The target is the serine/threonine-protein kinase mug51.

Target sequence: MPALLKINKKKNGQTKIDRLFSKRRKTSLAIEKNHSKASMCTGQSPLNIISYNVPPLIVLRNKTIRNSIEVLVEEMFRDIQMRQQTNVLVAQCPRMIVETQLIGLFQSNYTSVAEELEQSIRTGDIRRLYLNRSDKFCGESCLILRPEFDKLFTYYLCKFKDQEHIYTLIFKLHKLLIENPLPSYTSEELKFNWEERRLLISMGFLILAGTDSYGISLPNLGIFTHILRNSRNDLSNYLKKRPYREVIESSLYNRNVSVACKKKNEAFFGWKFRLCDAIGAGLVDSFMTTCGRAFRLTKKGLEMKF

Starting nanobody sequence: EVQLVESGGGLVQPGGSLTLSCAASGFTFSYYFLAWYRQAPGKKRELVAGITYGGDTVYMDSVKGRFTISRDNAKNSVYLQMNSLRAEDTAVYYCATDSGFSDSWYEGYFDLWGQGTLVTVSS

Predicted complex (target, then binder):
Amino acid sequence: MPALLKINKKKNGQTKIDRLFSKRRKTSLAIEKNHSKASMCTGQSPLNIISYNVPPLIVLRNKTIRNSIEVLVEEMFRDIQMRQQTNVLVAQCPRMIVETQLIGLFQSNYTSVAEELEQSIRTGDIRRLYLNRSDKFCGESCLILRPEFDKLFTYYLCKFKDQEHIYTLIFKLHKLLIENPLPSYTSEELKFNWEERRLLISMGFLILAGTDSYGISLPNLGIFTHILRNSRNDLSNYLKKRPYREVIESSLYNRNVSVACKKKNEAFFGWKFRLCDAIGAGLVDSFMTTCGRAFRLTKKGLEMKF
Amino acid sequence: EVQLVESGGGLVQPGGSLTLSCAASGFTFSYYFLAWYRQAPGKKRELVAGITYGGDTVYMDSVKGRFTISRDNAKNSVYLQMNSLRAEDTAVYYCATDSGFSDSWYEGYFDLWGQGTLVTVSS
Repeated sequence: MPALLKINKKKNGQTKIDRLFSKRRKTSLAIEKNHSKASMCTGQSPLNIISYNVPPLIVLRNKTIRNSIEVLVEEMFRDIQMRQQTNVLVAQCPRMIVETQLIGLFQSNYTSVAEELEQSIRTGDIRRLYLNRSDKFCGESCLILRPEFDKLFTYYLCKFKDQEHIYTLIFKLHKLLIENPLPSYTSEELKFNWEERRLLISMGFLILAGTDSYGISLPNLGIFTHILRNSRNDLSNYLKKRPYREVIESSLYNRNVSVACKKKNEAFFGWKFRLCDAIGAGLVDSFMTTCGRAFRLTKKGLEMKF
Repeated sequence: EVQLVESGGGLVQPGGSLTLSCAASGFTFSYYFLAWYRQAPGKKRELVAGITYGGDTVYMDSVKGRFTISRDNAKNSVYLQMNSLRAEDTAVYYCATDSGFSDSWYEGYFDLWGQGTLVTVSS
């Protein structure tokens, strides 16, 4: 099967940010690995250790939220590709982030980020898409940049080019979303009749979020949610088996290698991106120890089912 | 060659049971939605049961509690266990999947179909 989406972004030469996203910090530490956690525990060092797998907040604060998302998407997908090169899902996954990753990355700073994010949604630079394919993601959303959003609509227009009714419906929807970008829509704002709205819901472009409130989605988000579900389930299951349901962050990096070898067809985000999501989704709490940053499964994380 | 092959149809008495199987060749099921559709004479094709790559299932109302869909990704197969069969279950049953990774039960996304297997429920 040909890939659903063609990602034409070329991988430029290594930049400083690309190196910062390298899983490999490990090389600097990994040697490292063996020094992994236990051997690196030297006391209560203030591990404001900037993870080179996710851009430091200083770098992101010099960018708009739109540009920060672009960098995060590029680095996350480069990292996942490097770890799981043969996994077909990586090649076909829509390029986006889940909003919980931003919440976990910015933490106490998220309130101001959220305000800027809402403005960017209203300009159409960023689109919020809802993840409601199962109760496990009900109410969660992801963020996609306008160019990738437009590419996905172009794919569906091409797919239905010989079915005039469907083509026209998708075309009208895309045009409306571009010309009047809102976080959600009422039936009056959508300007589709009831039968058209039902069809768009069944096709996966609309989600009914309330009595007269529609969220936007896309039919191919399932690839991304599959990767995200695997990421969350793996972390939760691992922590459930640990004493006190806790783990030192550095020890997780060794697990990433083991998981890749054992489940060749499963795609996982890199640990830094997985932990951002887990924090932002409320699945783990983070805290500092004398051995570095650690994570503990929350009650929500313990009770979550994937 | 990419294809789906159904099997297991046949004649059965009301109240009886059948298990339909669908095997894929030429591609791997594990990341796709898999569905059973059926079409009775003179009627529109309708979704009977579906299963996501995460194992979540959907059933049409008239078959809930009687039919069970399952998948075996290691065997590249999907199954429909049909119990307590009724005359109105008589139809050609089709296995279908969406090769475009759409996360939807909209029939228009299902682009790979088997040839169908006939199930007849009569006394």

All structures and binding effects described here are inferred by computation rather than observed.

The first variant carries F33->T in CDR1 with D103->S and S104->T in CDR3. Binder F33 has no stable contact, D103 rests on target G222, and S104 hydrogen-bonds to the backbone of target S202. As a result of these mutations, predicted affinity is gained, and the variant becomes the template, the design on which further mutations are made. S103 now hydrogen-bonds to the backbone of target P219, while T104 keeps the old bond and packs against target S202 and M203. Threonine's extra methyl group may improve the fit, although no mutation is tested alone.

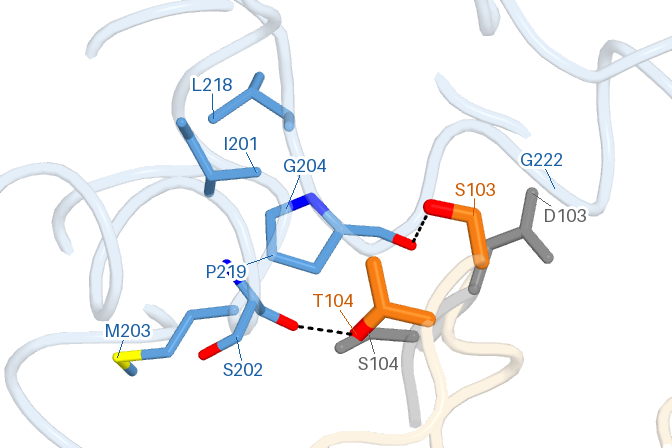
D103->S and S104->T, with old side chains gray, new ones orange, and target residues including S202, M203 and P219 blue. Here and below, any dashes link polar atoms that lie close in one sampled model; the discussion ignores those that don't recur across predictions.

The next variant combines S30->R, T33->M and S99->L. Of the old residues, only S99 reaches the target, grazing its Q92. Computed affinity holds about steady, and the template stays. The pose shifts, R30 brushes target N265, and binder D111 gains a salt bridge to target K159. M33 and L99 find no lasting partner, which may limit the effect.

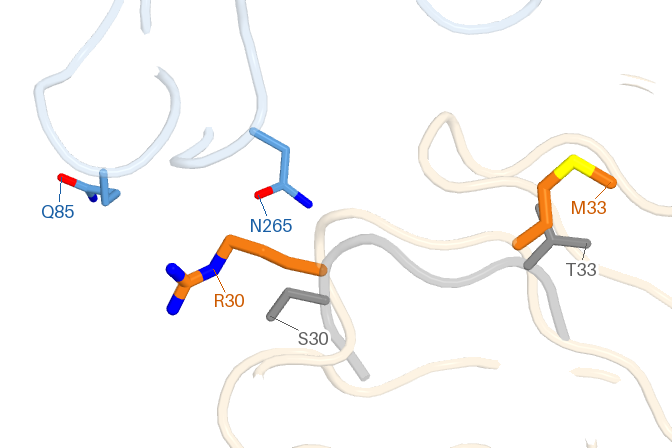
S30->R and T33->M, with target Q85 and N265.

T104->L and Y106->L alter CDR3, where T104 engages target S202 and M203, and Y106 lies against target F160, L199 and M203. The prediction is that the pair greatly weakens binding, so the template is kept. No reliable pose emerges from which to read contacts. Leucine offers neither threonine's hydroxyl nor tyrosine's broad ring, and either loss could matter.

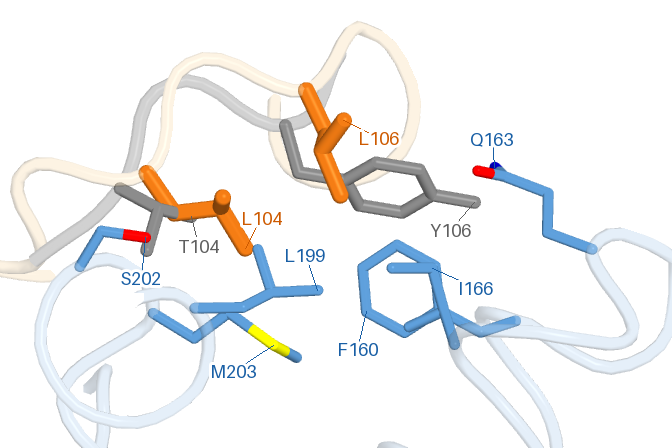
T104->L and Y106->L, with the old binder overlaid on the new pose, near target F160, L199, S202 and M203.

Y31->V and Y109->V replace two aromatic residues. Y31 touches target V88 and L89, while Y109 packs among target Y156, K159, F160, M203 and P219 and hydrogen-bonds to the M203 backbone. Of the two designs, the better predicted binder is the template, which is retained. V31 still reaches target L89 and adds H226, but V109 keeps only target F160, with which binder Y106 loses contact. Valine is probably too short to fill the site at 109, though position 31 may share the cost.

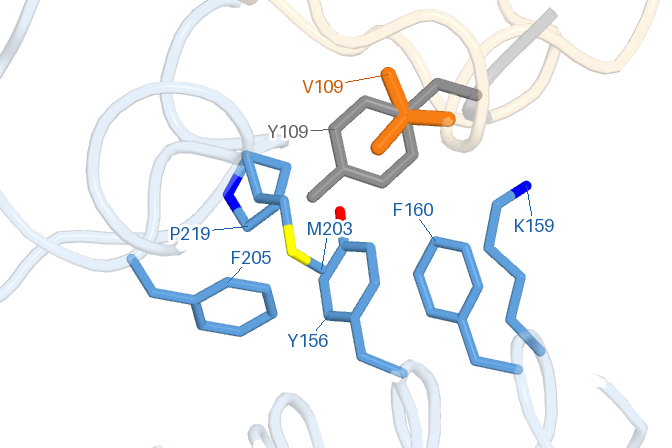
Y109->V among target Y156, K159, F160, M203 and P219.

S30->R, T33->M and S99->L return, accompanied by T52->N in CDR2. Apart from S99 skimming target Q92, the old residues make no steady contact. Relative to the template, these mutations make the nanobody a better predicted binder, and all four are carried forward. R30 lightly touches target E266, and binder D111 again pairs with target K159. Only T52->N separates this from the second variant, so it appears to tip the balance, yet N52 has no stable contact to explain why.

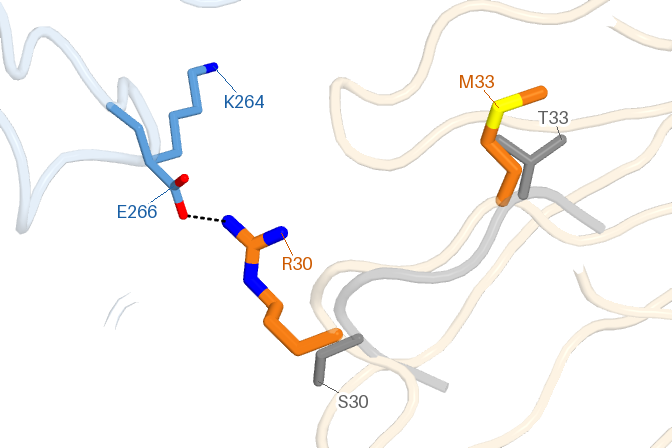
S30->R and T33->M, with target K264 and E266.

S103->D restores the original aspartate where serine now rests on target G222. As a result, modelled affinity is neither clearly gained nor lost, and the template keeps serine. D103 packs on the same glycine. Binder S102 gains contact with target Y156, while binder Y53 loses its packing on target I223 and binder D56 its salt bridge to target R229, changes that may cancel.

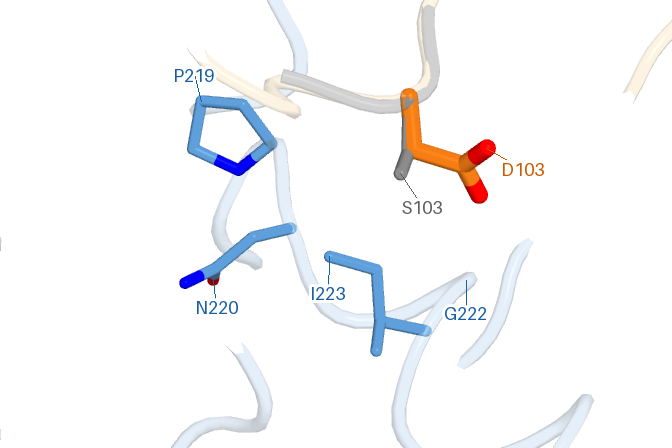
S103->D beside target P219, G222 and I223.

T28->E, N52->H and T104->H come next. T28 and N52 have no steady partners, and T104 by now only skirts target S202, M203, G204 and P219. For this variant, predicted affinity is about level, leaving the template unchanged. H52 packs on target R133 and hydrogen-bonds to target S134, while H104 bonds to target N132 and the backbones of D135 and P219. Binder S103 loses target G222, but the contacts do not explain why the richer network brings no clear gain.

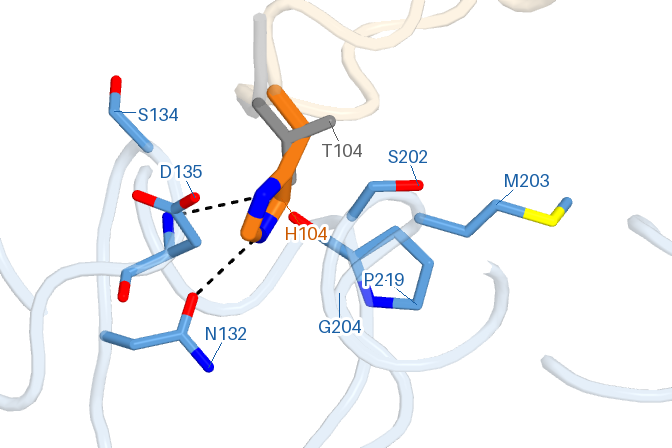
T104->H with target N132, S134, D135 and P219.

Another variant joins T28->E and N52->H to M33->F, all at positions without lasting target contact. The expectation from the model is that binding weakens greatly, and the mutations are dropped. The nanobody cannot be placed with confidence. Since the preceding variant tolerates E28 and H52, suspicion falls on F33, perhaps crowding H52. However, the starting design also has F33, and H104 is absent here, so context probably matters.

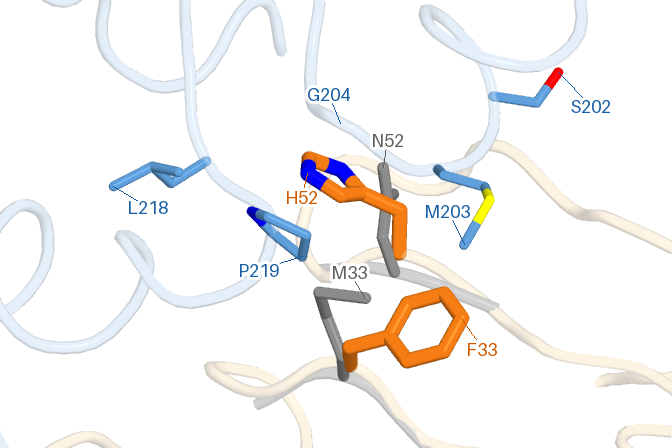
N52->H and M33->F, with the old binder overlaid on the new pose and target S202, M203 and P219 drawn.

L34->M is paired with S103->D. L34 makes no stable contact, and S103 lies on target G222. Between template and variant, the computation favors the template, which stays. M34 still has no partner. D103 forms backbone hydrogen bonds with target N132 and P219 but approaches the like-charged target D135, and binder Y53 loses its hold on target I223. Because S103->D alone is roughly neutral, M34 may act indirectly by repositioning the loops.

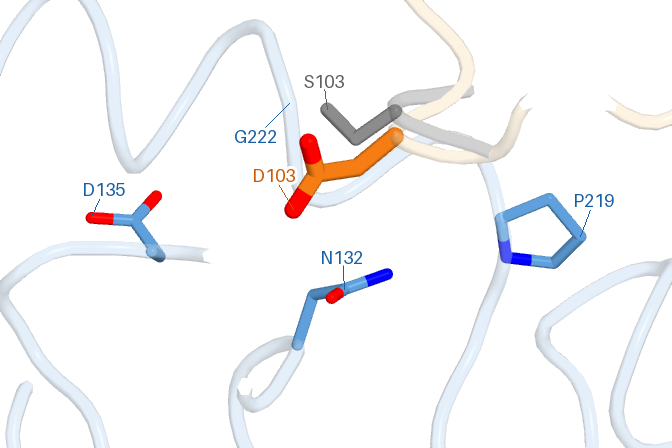
S103->D, with the old binder overlaid on the new pose, near target N132, D135, P219 and G222.

L34->M, A35->S and N52->T change residues that have no persistent contact with the target. Relative to the template, they make the nanobody a far poorer predicted binder and are not kept. The new residues also lack contacts, but binder F101 loses target V88 and binder S103 loses target G222. Altered packing beneath the loops is a plausible cause, as is giving up N52, and the two cannot be separated.

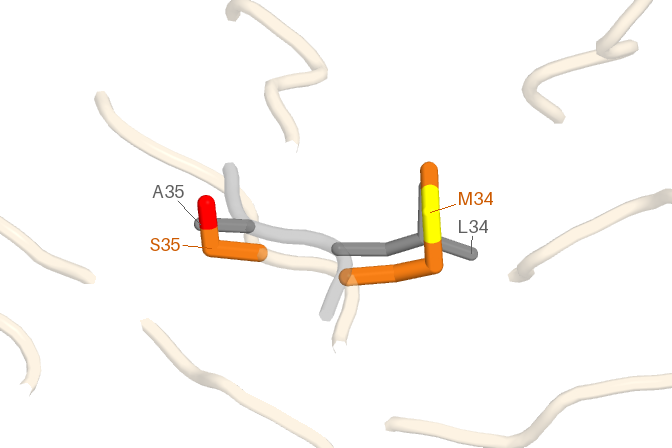
L34->M and A35->S, with no target residue near enough to draw.

T28->E, S103->D and T104->H are now combined. T28 has no steady partner, S103 touches target G222, and T104 sits loosely by target S202, M203, G204 and P219. As a result of the combination, computed affinity rises, and this becomes the template. D103 hydrogen-bonds to the side chain and backbone of target S134. H104 bonds to target N132, D135 and the P219 backbone while packing on M203 and G204. Binder N52 also bonds to target S134, and binder D56 forms a salt bridge with target R133, while E28 stays unengaged. Neither D103 nor H104 brings a gain in the earlier variants, so they may cooperate in gripping this polar loop.

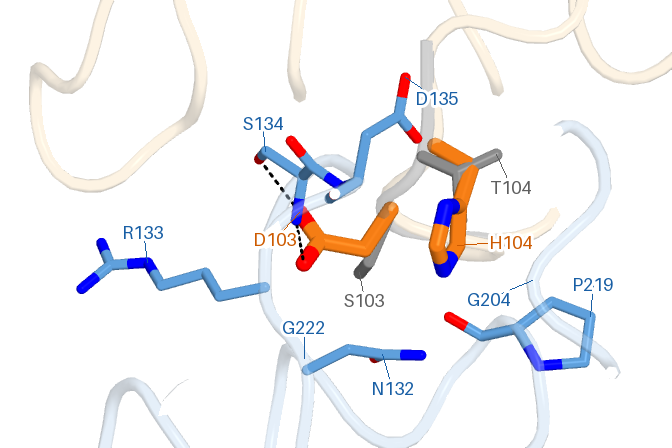
S103->D and T104->H with target N132, S134, D135, P219 and G222.

D111->Q puts a neutral amide in place of the carboxylate paired with target K159. For this variant, predicted affinity declines, and D111 is retained. Q111 hardly reaches the lysine, and the links from binder N52 and D56 to target S134 and R133 disappear. New contacts elsewhere do not compensate, suggesting that the charge pair helps seat the whole nanobody.

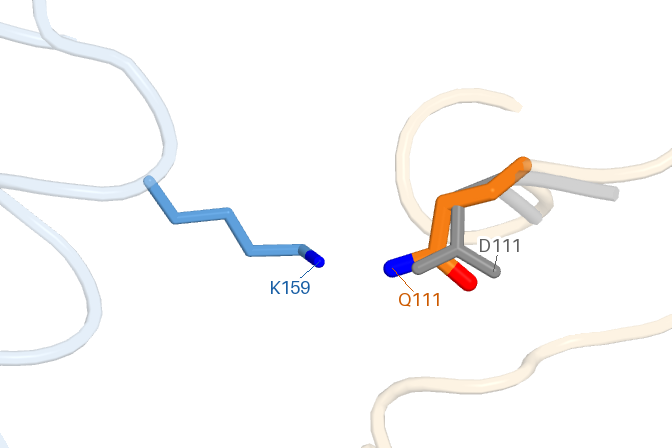
D111->Q beside target K159.

N52->H, D103->S and H104->T follow. N52 and D103 both hydrogen-bond to target S134, and H104 bridges target N132, D135 and P219. The prediction is that these mutations weaken binding, so the template stands. H52 only grazes target S134 and G222, S103 keeps just target G222, and T104 just target P219. Loss of the hydrogen bonds to the polar loop is the likely reason.

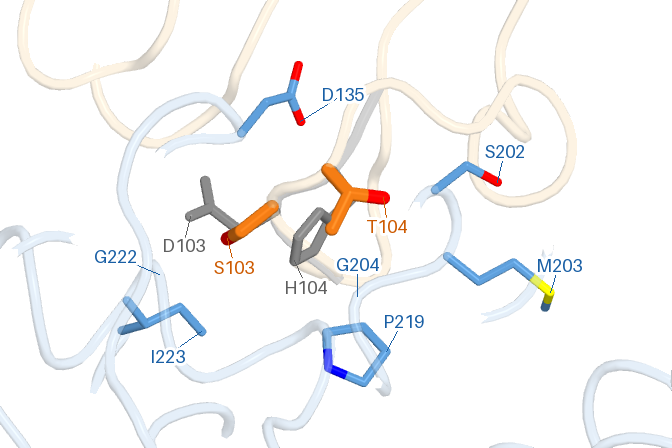
D103->S and H104->T with target D135, M203, P219 and G222.

Y53->Q replaces a CDR2 tyrosine that lies against target L89, I223 and H226 and hydrogen-bonds to the I223 backbone. Of the two, the template is by far the better predicted binder and is kept. Q53 makes no stable contact, binder F101 leaves target V88, and binder N52 and D56 release target S134 and R133. Glutamine can form hydrogen bonds, but it apparently cannot replace a flat ring on this largely nonpolar surface.

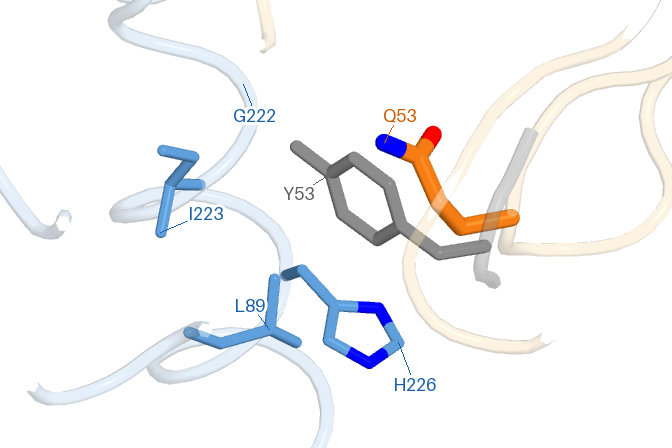
Y53->Q with target L89, G222, I223 and H226.

The best design overall is the variant that adds T28->E, S103->D and T104->H, and it is predicted to bind far better than the start, with a confidently modelled interface. Its net mutations are T28->E, S30->R, F33->M, T52->N, S99->L and S104->H, position 103 having returned to aspartate.

Final sequence: EVQLVESGGGLVQPGGSLTLSCAASGFEFRYYMLAWYRQAPGKKRELVAGINYGGDTVYMDSVKGRFTISRDNAKNSVYLQMNSLRAEDTAVYYCATDLGFSDHWYEGYFDLWGQGTLVTVSS

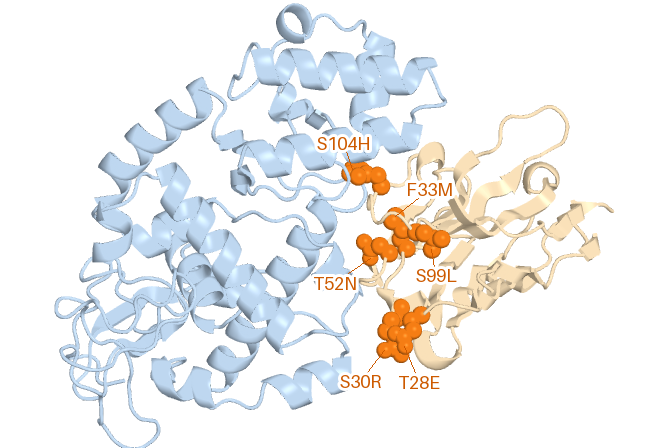
The final complex, with the target pale blue, the binder pale orange, and side chains that differ from the start as orange spheres.

The predictions favor a binder that covers two largely nonpolar patches with aromatic rings. Binder Y31, Y53 and F101 occupy the surface around target V88, L89 and I223, while binder Y106 and Y109 occupy that around target F160 and M203. The evidence is most direct for Y53, the only one of these replaced alone. The target loop from N132 to D135 is best met by polar side chains acting together, namely binder N52, D56, D103 and H104, and target K159 by a negative charge at binder position 111.

The predictions disfavor exchanging the interface tyrosines for smaller side chains, neutralizing D111, or dismantling the polar network. They also advise caution at binder positions 33 to 35, which make no steady target contact yet are mutated in several variants with weaker computed binding.